# A nanobody against a DUF4937 domain-containing protein

How can a binder cover a largely nonpolar stretch of helix while accommodating the charged and polar groups around it? That is the problem posed by this site on a DUF4937 domain-containing protein from a Verrucomicrobiota bacterium. The binder is a nanobody of 112 residues. All structures and binding effects here are computed, not measured, and reflect a prediction model's assessment of the interface.

Target sequence: MLAKWIAVDASNRAAFDEAQKRWSDLAEHDGFIAQVGGWVDAFPAKAGILGLWRSFGAYRQFMETGHAEIALQQKEICERIDITVAGVIMHINQPDPQLLAGSAACLRVSDVTLQPNSSPIFVARQLEIWNPALGSAEGMLGALVCRVDGNHDRFLAASFWRDRAALENFQATIFPATSKEAETDTYTKSLVSYHFALEPGWRVVKAH

Starting nanobody: EVQLVESGGGLVQAGGSLRLSCVASGITFKIKSMAWYRQPPGNERDWVATIVPKKTGYADSVKGRFTVSRDNAKNTLYLQMNSLEPEDTATYYCWDIKRRIWGQGTLVTVSS

Co-folded model of the target and the binder:
């Protein structure tokens, strides 16, 4: 399974909102699972979009046949588009990503750059400390840990939340305690976090 | 000095099984956190499996086919590999996570 993370700078929010609604045809593509997104908290001109695909092959086929027209229109209205493609290596709680995308109200995406050659430590601390802490958090529906394609020292962690209150409580309580227990600063070089409510109009889920 | 030595690699037909061993020597304490990685020919090392005190984890490509285990009395890490596929052909390395030490590797070749 593949995750596509898109961080966008779009100061014209109305134009971007309208453009983002044009992705509804994704539900017709073979191997598509879901796409969700929203406006990043505390950054009024920044949006995050998470796309989920069954395989790199399905994603690549979509990129070759259906992507260019919609992407071109968004480039004309965005100041910056940063795309990260990553393979999913772990699932936490809910194994069905389609159910997560369909039911979550909020998303947290962490983009983690590790100290050189620290991916084995990262994986161990996820299994032993972070994943159990996430899995026990009230209102955490499920999460994905992803390795960035072509960079074995960079990871994405996406967690799906029932509501904003649950996410805020996790950030205020469980996150700092877990980061201290895992000694996360000893194996990470940088961490960038995006928190946002999901826009209902941007949600695309593969129909059964 | 801590040394890791892998063994149990070899040639096997698709659908077959192998058990790899990684023996740690020069350790006065029990092994706690260990991993298996593999390097396919001409490629980078990929994560296979990790064992920590209370949990195991597997890459999606091997989940349900491979099992990591350890024998603390023997300071030995194992990788049981079942239902082997040609894509599993690689040099397999054990890794001590805390000490950041690799073994020398053992070659597994899966023929179709």
């Amino acid at each position: 399974m593949l995750a596509k993370w898109i961080a966008v700078d779009a100061s014209n929010r109305a134009a971007f909102d309208e453009a983002q609604k044009r992705w509804s045809d994704l539900a017709e593509h073979d191997g598509f699972i879901a796409q969700v997104g929203g406006w990043v908290d505390a950054f009024p001109a920044k949006a995050g979009i998470l796309g989920l695909w069954r395989s790199f092959g399905a994603y690549r086929q979509f990129m070759e046949t259906g992507h260019a027209e919609i992407a071109l229109q968004q480039k004309e209205i965005c100041e910056r588009i940063d795309i990260t493609v990553a393979g999913v290596i772990m699932h936490i709680n809910q194994p069905d990503p389609q159910l997560l995308a369909g039911s979550a109200a909020c998303l947290r995406v962490s983009d983690v750059t590790l100290q050189p050659n620290s991916s084995p430590i990262f994986v161990a601390r996820q299994l032993e400390i972070w994943n159990p802490a996430l899995g026990s958090a009230e209102g955490m529906l499920g999460a994905l840990v992803c390795r960035v394609d072509g960079n074995h020292d960079r990871f994405l962690a996406a967690s799906f939340w029932r509501d904003r209150a649950a996410l805020e409580n996790f950030q205020a309580t469980i996150f700092p305690a877990t980061s201290k227990e895992a000694e996360t600063d000893t194996y990470t070089k940088s961490l960038v976090s995006y928190h946002f409510a999901l826009e209902p109009g941007w949600r695309v889920v593969k129909a059964h | 000095e801590v040394q890791l030595v892998e063994s149990g690699g070899g040639l096997v037909q698709a659908g077959g099984s192998l058990r790899l061993s990684c023996v740690a020597s020069g350790i006065t304490f029990k092994i706690k956190s260990m991993a298996w990685y593999r390097q396919p020919p001409g490629n980078e090392r990929d994560w296979v499996a990790t064992i920590v005190p209370k949990k195991t984890g597997y890459a999606d490509s091997v989940k349900g086919r491979f099992t990591v285990s350890r024998d603390n009395a023997k300071n030995t890490l194992y990788l049981q590999m079942n239902s082997l596929e040609p894509e599993d052909t690689a040099t397999y390395y054990c890794w001590d996570i805390k000490r950041r030490i690799w073994g020398q590797g053992t070659l597994v070749t899966v023929s179709s």

Residues are numbered sequentially along each chain, not by an antibody convention. At the start, the binder's framework residue Y37 and CDR3 residue W95 rest on target P120, while CDR3 residues I97 and R100 meet target I121. Further along that helix, CDR2 residue T50 touches target L127. In the framework, W47 lies against target I89 and V123, and E44 hydrogen-bonds to target H152.

Each round tests one binder mutation against the current lead, the best design up to that point.

## CDR2 and CDR3 along the helix

Q: In round 1, the mutation is K55L, at a CDR2 lysine that only grazes target L127. What does leucine do here?

A: The predicted gain is large, and K55L enters the lead. L55 settles against L127, as does binder W47. Binder E44 gains a salt bridge to target R147 and contact with G150, while binder I97 loses target A124. An uncharged side chain is probably a better neighbour for the target's leucine, although the changes elsewhere may contribute.

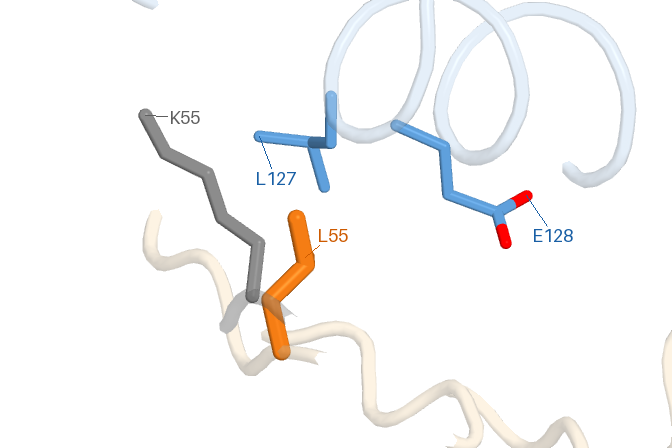
K55L beside target L127 and E128, with the old side chain gray, the new one orange and target residues blue. Dashes in these pictures mark polar contacts in a single prediction; only those that persist from model to model count as bonds in the text.

Q: Round 2 tries I97V in CDR3, where isoleucine lies against target P120 and I121. Does one carbon fewer matter?

A: Predicted binding is reduced, so I97 stays. Valine touches target A124 instead. Binder W95 and R100 pick up I121, and binder R45 gains a backbone hydrogen bond to target R147. However, framework D60 loses its backbone hydrogen bond to target I89 and its contact with I89 and M90. The shorter side chain may let the binder settle differently, at the expense of that strand.

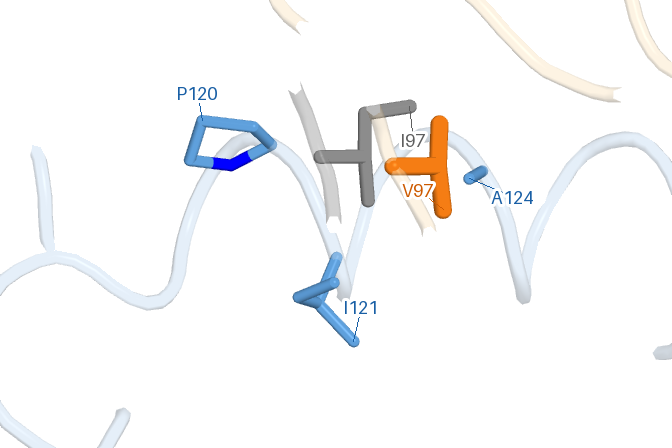
I97V with target P120, I121 and A124.

Q: Round 3 brings G57R to a CDR2 glycine that barely reaches target L127. How does arginine fare?

A: It is expected to hurt badly, and the lead keeps glycine. No reliable binding pose emerges, so there are no new contacts to interpret. One possibility is that the position has little room for a side chain.

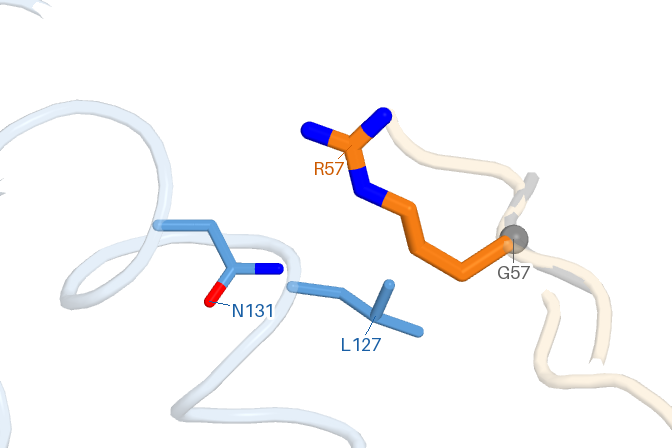
G57R laid onto the earlier design's pose, with target L127 and N131.

Q: Round 4 returns to the isoleucine on target P120 and I121 with I97L. What follows from moving its branch point?

A: The variant is a better predicted binder and becomes the current lead, carrying K55L and I97L. Leucine only brushes target P120, I121 and A124, so the contacts do not explain the gain. Its shape may simply be easier to fit beside the helix.

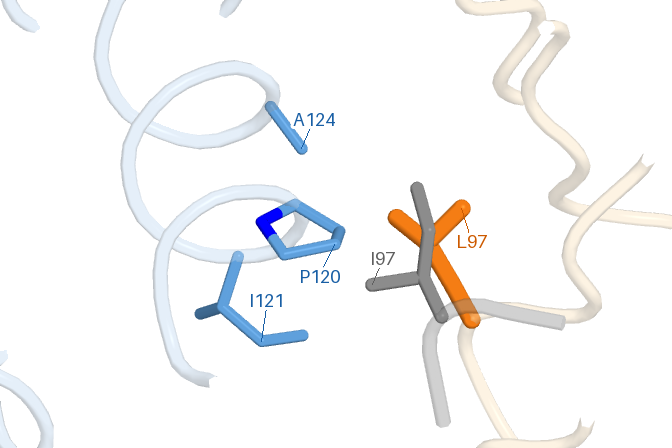
I97L with target P120, I121 and A124.

## CDR1

Q: Round 5 tests K30R, at a lysine with no lasting contact to the target. Does the kind of positive group matter?

A: Predicted binding is essentially unchanged, and K30 remains. Arginine finds no steady partner either, as might be expected of a conservative swap away from the interface.

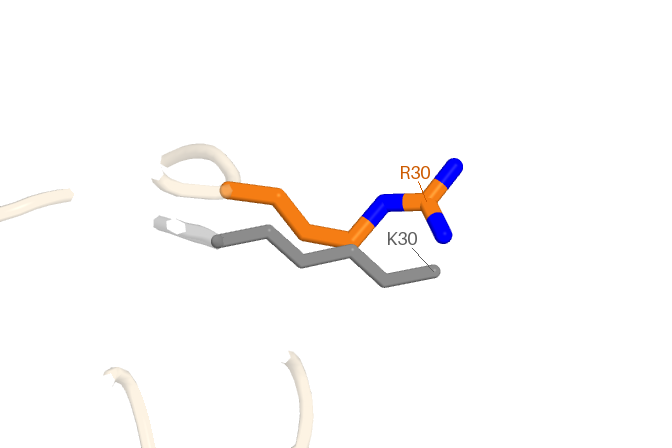
K30R, with no target residue near enough to draw.

## Around target P120

Q: In round 6, W95L replaces the CDR3 tryptophan that rests on target P120. What is the effect of a smaller nonpolar group?

A: It is expected to help, and W95L joins K55L and I97L in the lead. L95 keeps the contact with P120, and binder L97 now sits against that proline too. Removing the bulky indole plausibly lets neighbouring side chains fit more closely around the target.

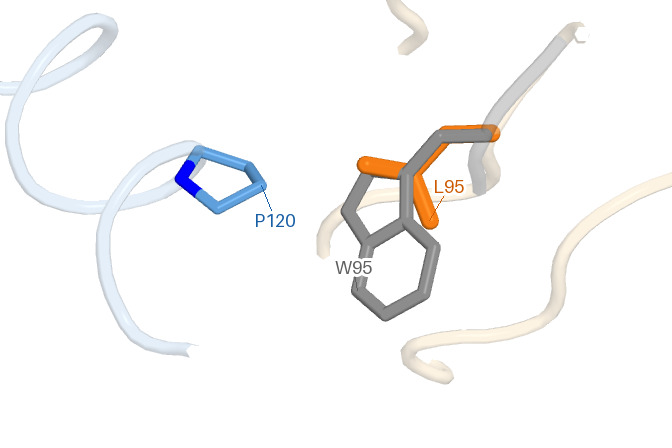
W95L with target P120.

## CDR2 near target L127 and E128

Q: Round 7 makes V52Y, at a valine lying against target E128. What happens with an aromatic ring there?

A: The result is a large predicted loss, and V52 stays. The model cannot place this variant on the target with confidence. Tyrosine may be too big for the space between CDR2 and the helix.

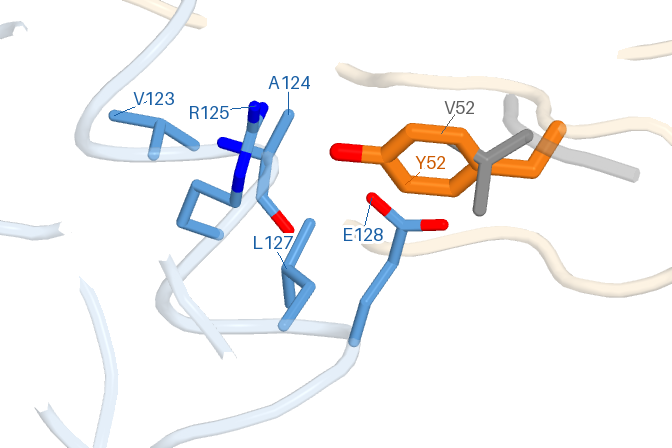
V52Y laid onto the earlier design's pose, with target V123, A124, R125, L127 and E128.

Q: Round 8 changes the same valine beside target E128 with V52N. How does an amide compare?

A: Predicted binding is sharply reduced, so the lead is unaltered. N52 does hydrogen-bond to E128, and binder L55 gains contact with that glutamate, but binder T50 loses target A124. A hydrogen bond to an exposed carboxylate competes with water and may be worth little. Together, the two substitutions suggest that this position suits a compact nonpolar side chain.

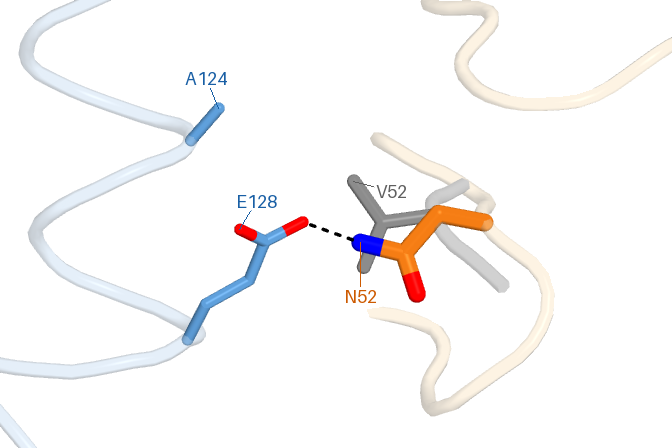
V52N with target A124 and E128.

Q: In round 9, T50F alters a threonine that touches target A124 and L127. What does phenylalanine make of these nonpolar neighbours?

A: This is a poorer predicted binder, and T50 is retained. The nanobody adopts a different pose, with F50 on target P120 and V123. The ring probably cannot fit where threonine sits, however compatible its chemistry.

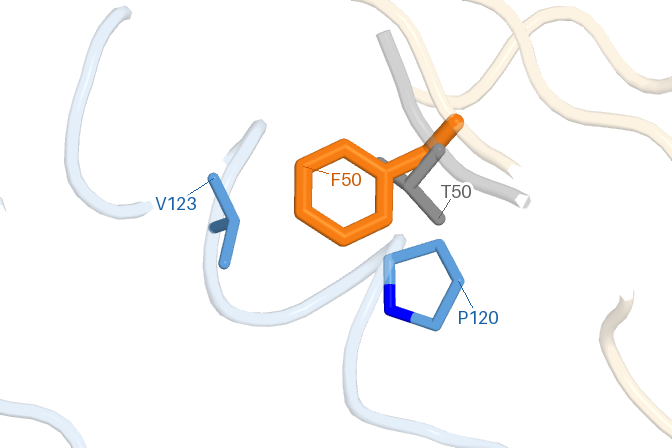
T50F with target P120 and V123, the old binder laid onto the new pose.

Q: Round 10 tries G57L at the glycine that skims target L127. How is an uncharged side chain received?

A: A large predicted loss follows, and glycine again stays. The binder docks differently, placing L57 against target I89. Since arginine and leucine both fare badly, charge alone is an unlikely explanation. Limited space, or a backbone shape that favors glycine, would fit both results.

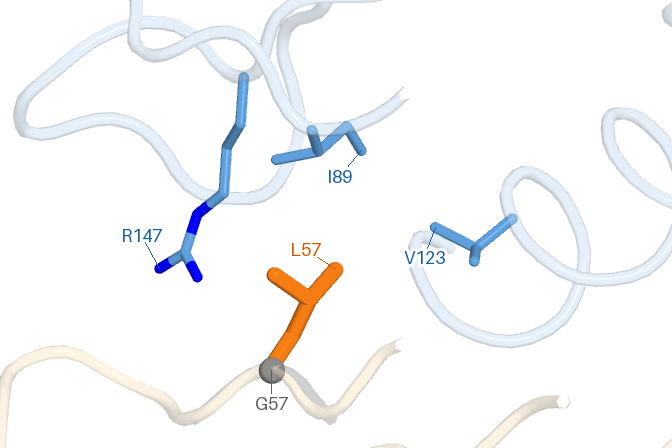
G57L with target I89, V123 and R147, the old binder laid onto the new pose.

Q: Round 11 introduces L55T where leucine leans on target L127. What does a small polar residue change?

A: Predicted binding is about the same, and the lead keeps L55. Threonine touches both L127 and E128 of the target. This suggests that the gain in round 1 owes more to removing the long, charged lysine than to leucine in particular.

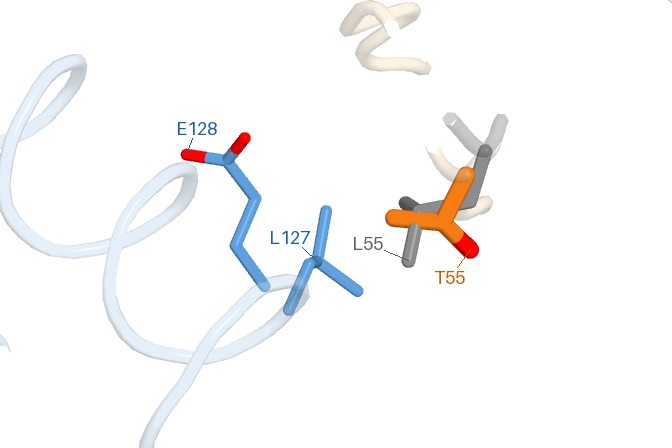
L55T with target L127 and E128.

## CDR3 beside the helix

Q: Round 12 tests L97F, at the leucine now resting on target P120. How does a ring fare here?

A: It is expected to hurt severely, so L97 is kept. No dependable pose is found. Valine, isoleucine, leucine and phenylalanine are all nonpolar, so their differences probably come down to fit, with the rigid ring too bulky.

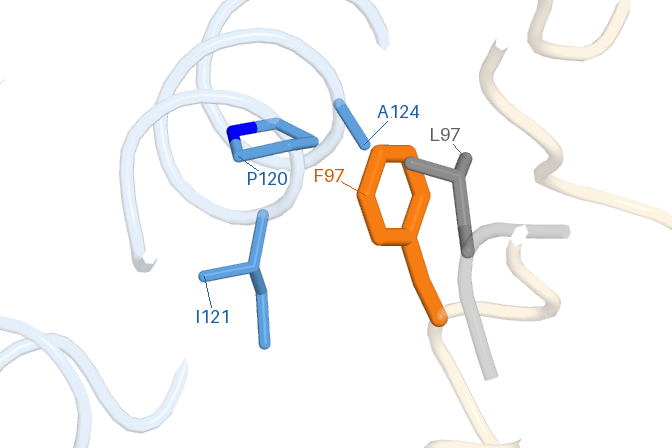
L97F with target P120, I121 and A124.

## The CDR2 edge near target I89

Q: In round 13, Y58A removes a ring that only just reaches target I89. What is that ring worth?

A: Predicted binding barely moves, and Y58 stays in the lead. Alanine makes no steady contact with the target, so the tyrosine appears to contribute little directly.

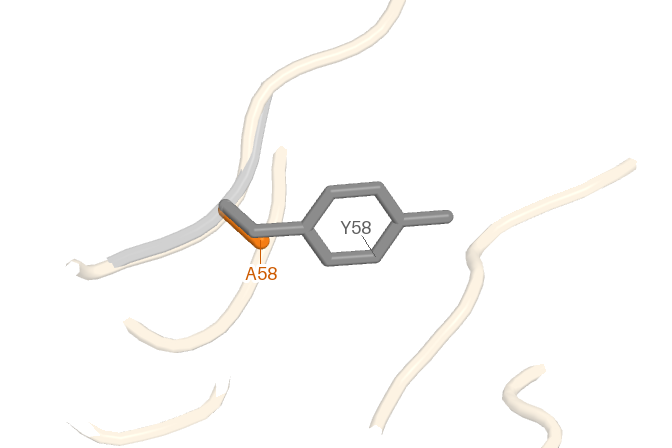
Y58A, with no target residue near enough to draw.

Q: Round 14 puts Y58K at the same position on the fringe of target I89. Does lysine behave as alanine does?

A: Predicted binding is greatly reduced, and the mutation is dropped. K58 hardly touches I89, yet the pose shifts. Binder E44 loses its salt bridge to target R147 and its contact with G150, and binder W47 trades target M90 for S119. Binder A35 and D46 gain contact with target P120 and H152, respectively. Because alanine is tolerated, the added charge or long chain is a likelier cause than the missing ring, though the lysine's own contacts do not show why.

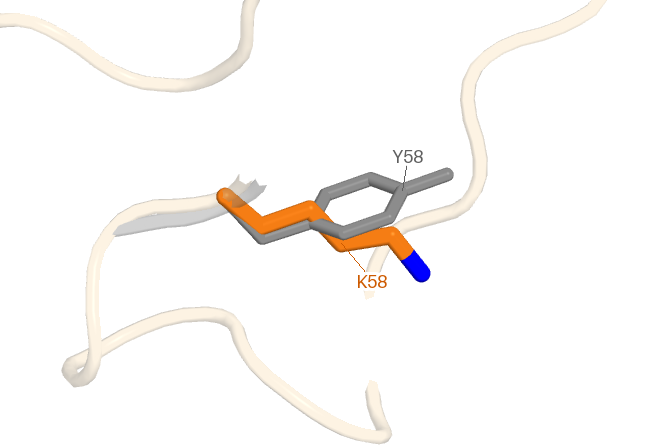
Y58K, the old binder laid onto the new pose, with no target residue near enough to draw.

## CDR3 over target P120

Q: Round 15 makes L95Y, where leucine contacts target P120. What does restoring an aromatic group do?

A: There is no clear predicted gain or loss, and L95 remains. Y95 rests on P120, while binder L97 adds contacts with target I121 and A124. A single ring seems to fit where the larger indole is less favorable.

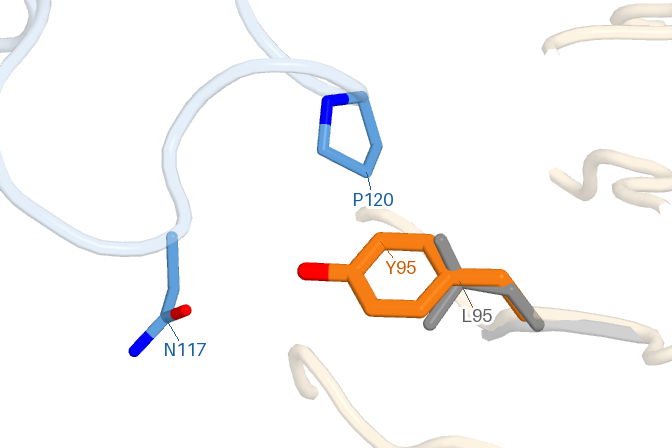
L95Y with target N117 and P120.

Q: Round 16 replaces that leucine on target P120 through L95S. How does the interface respond to serine?

A: Predicted binding holds roughly level, leaving the lead as it is. S95 scarcely reaches P120, but binder Y37 now lies against target S119 and hydrogen-bonds to it, including its backbone. These contacts may offset the lighter packing. With leucine, tyrosine and serine comparable, the gain in round 6 probably comes from removing tryptophan.

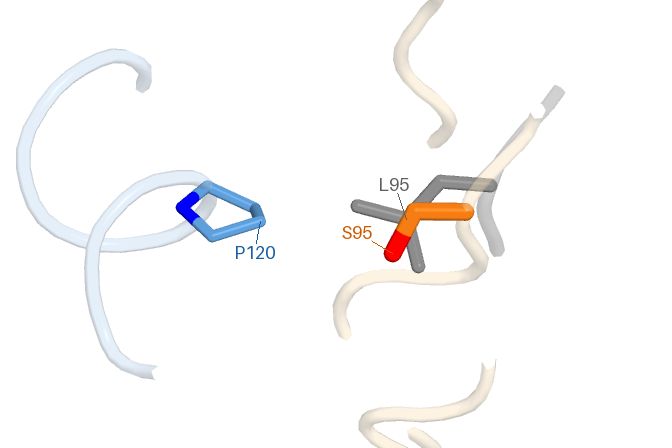
L95S with target P120.

## What this target wants from a binder

The best design carries K55L, W95L and I97L. It is a far better predicted binder than the starting nanobody, and its interface is modelled with confidence.

Final nanobody: EVQLVESGGGLVQAGGSLRLSCVASGITFKIKSMAWYRQPPGNERDWVATIVPKLTGYADSVKGRFTVSRDNAKNTLYLQMNSLEPEDTATYYCLDLKRRIWGQGTLVTVSS

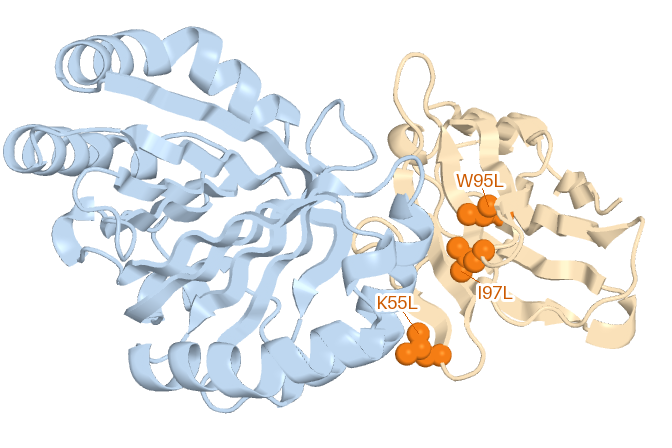
The final complex, with the target pale blue, the binder pale orange and side chains that differ from the start as orange spheres.

The predictions favor modest side chains along the target helix. Binder Y37, L95 and L97 gather around target P120. Position 97 does best with leucine among the residues tried, whereas 95 accepts leucine, tyrosine or serine. In CDR2, small T50 suits target A124 and L127, compact V52 suits E128, and uncharged leucine or threonine at 55 suits L127.

The framework supplies the rest of the modelled interface. Binder W47 spans target I89, M90, V123 and L127, while E44 and D46 form salt bridges with target R147. Binder D60 hydrogen-bonds to the target's I89 backbone and to H91. None of these framework residues is mutated here, so their importance is inferred from contacts alone.

The predictions argue against aromatic bulk at binder positions 50, 52 and 97, tryptophan at 95, valine at 97, asparagine at 52 and lysine at 55 or 58. They also favor keeping glycine at 57. At this site, fitting the helix without disturbing the pose appears to matter more than adding contacts.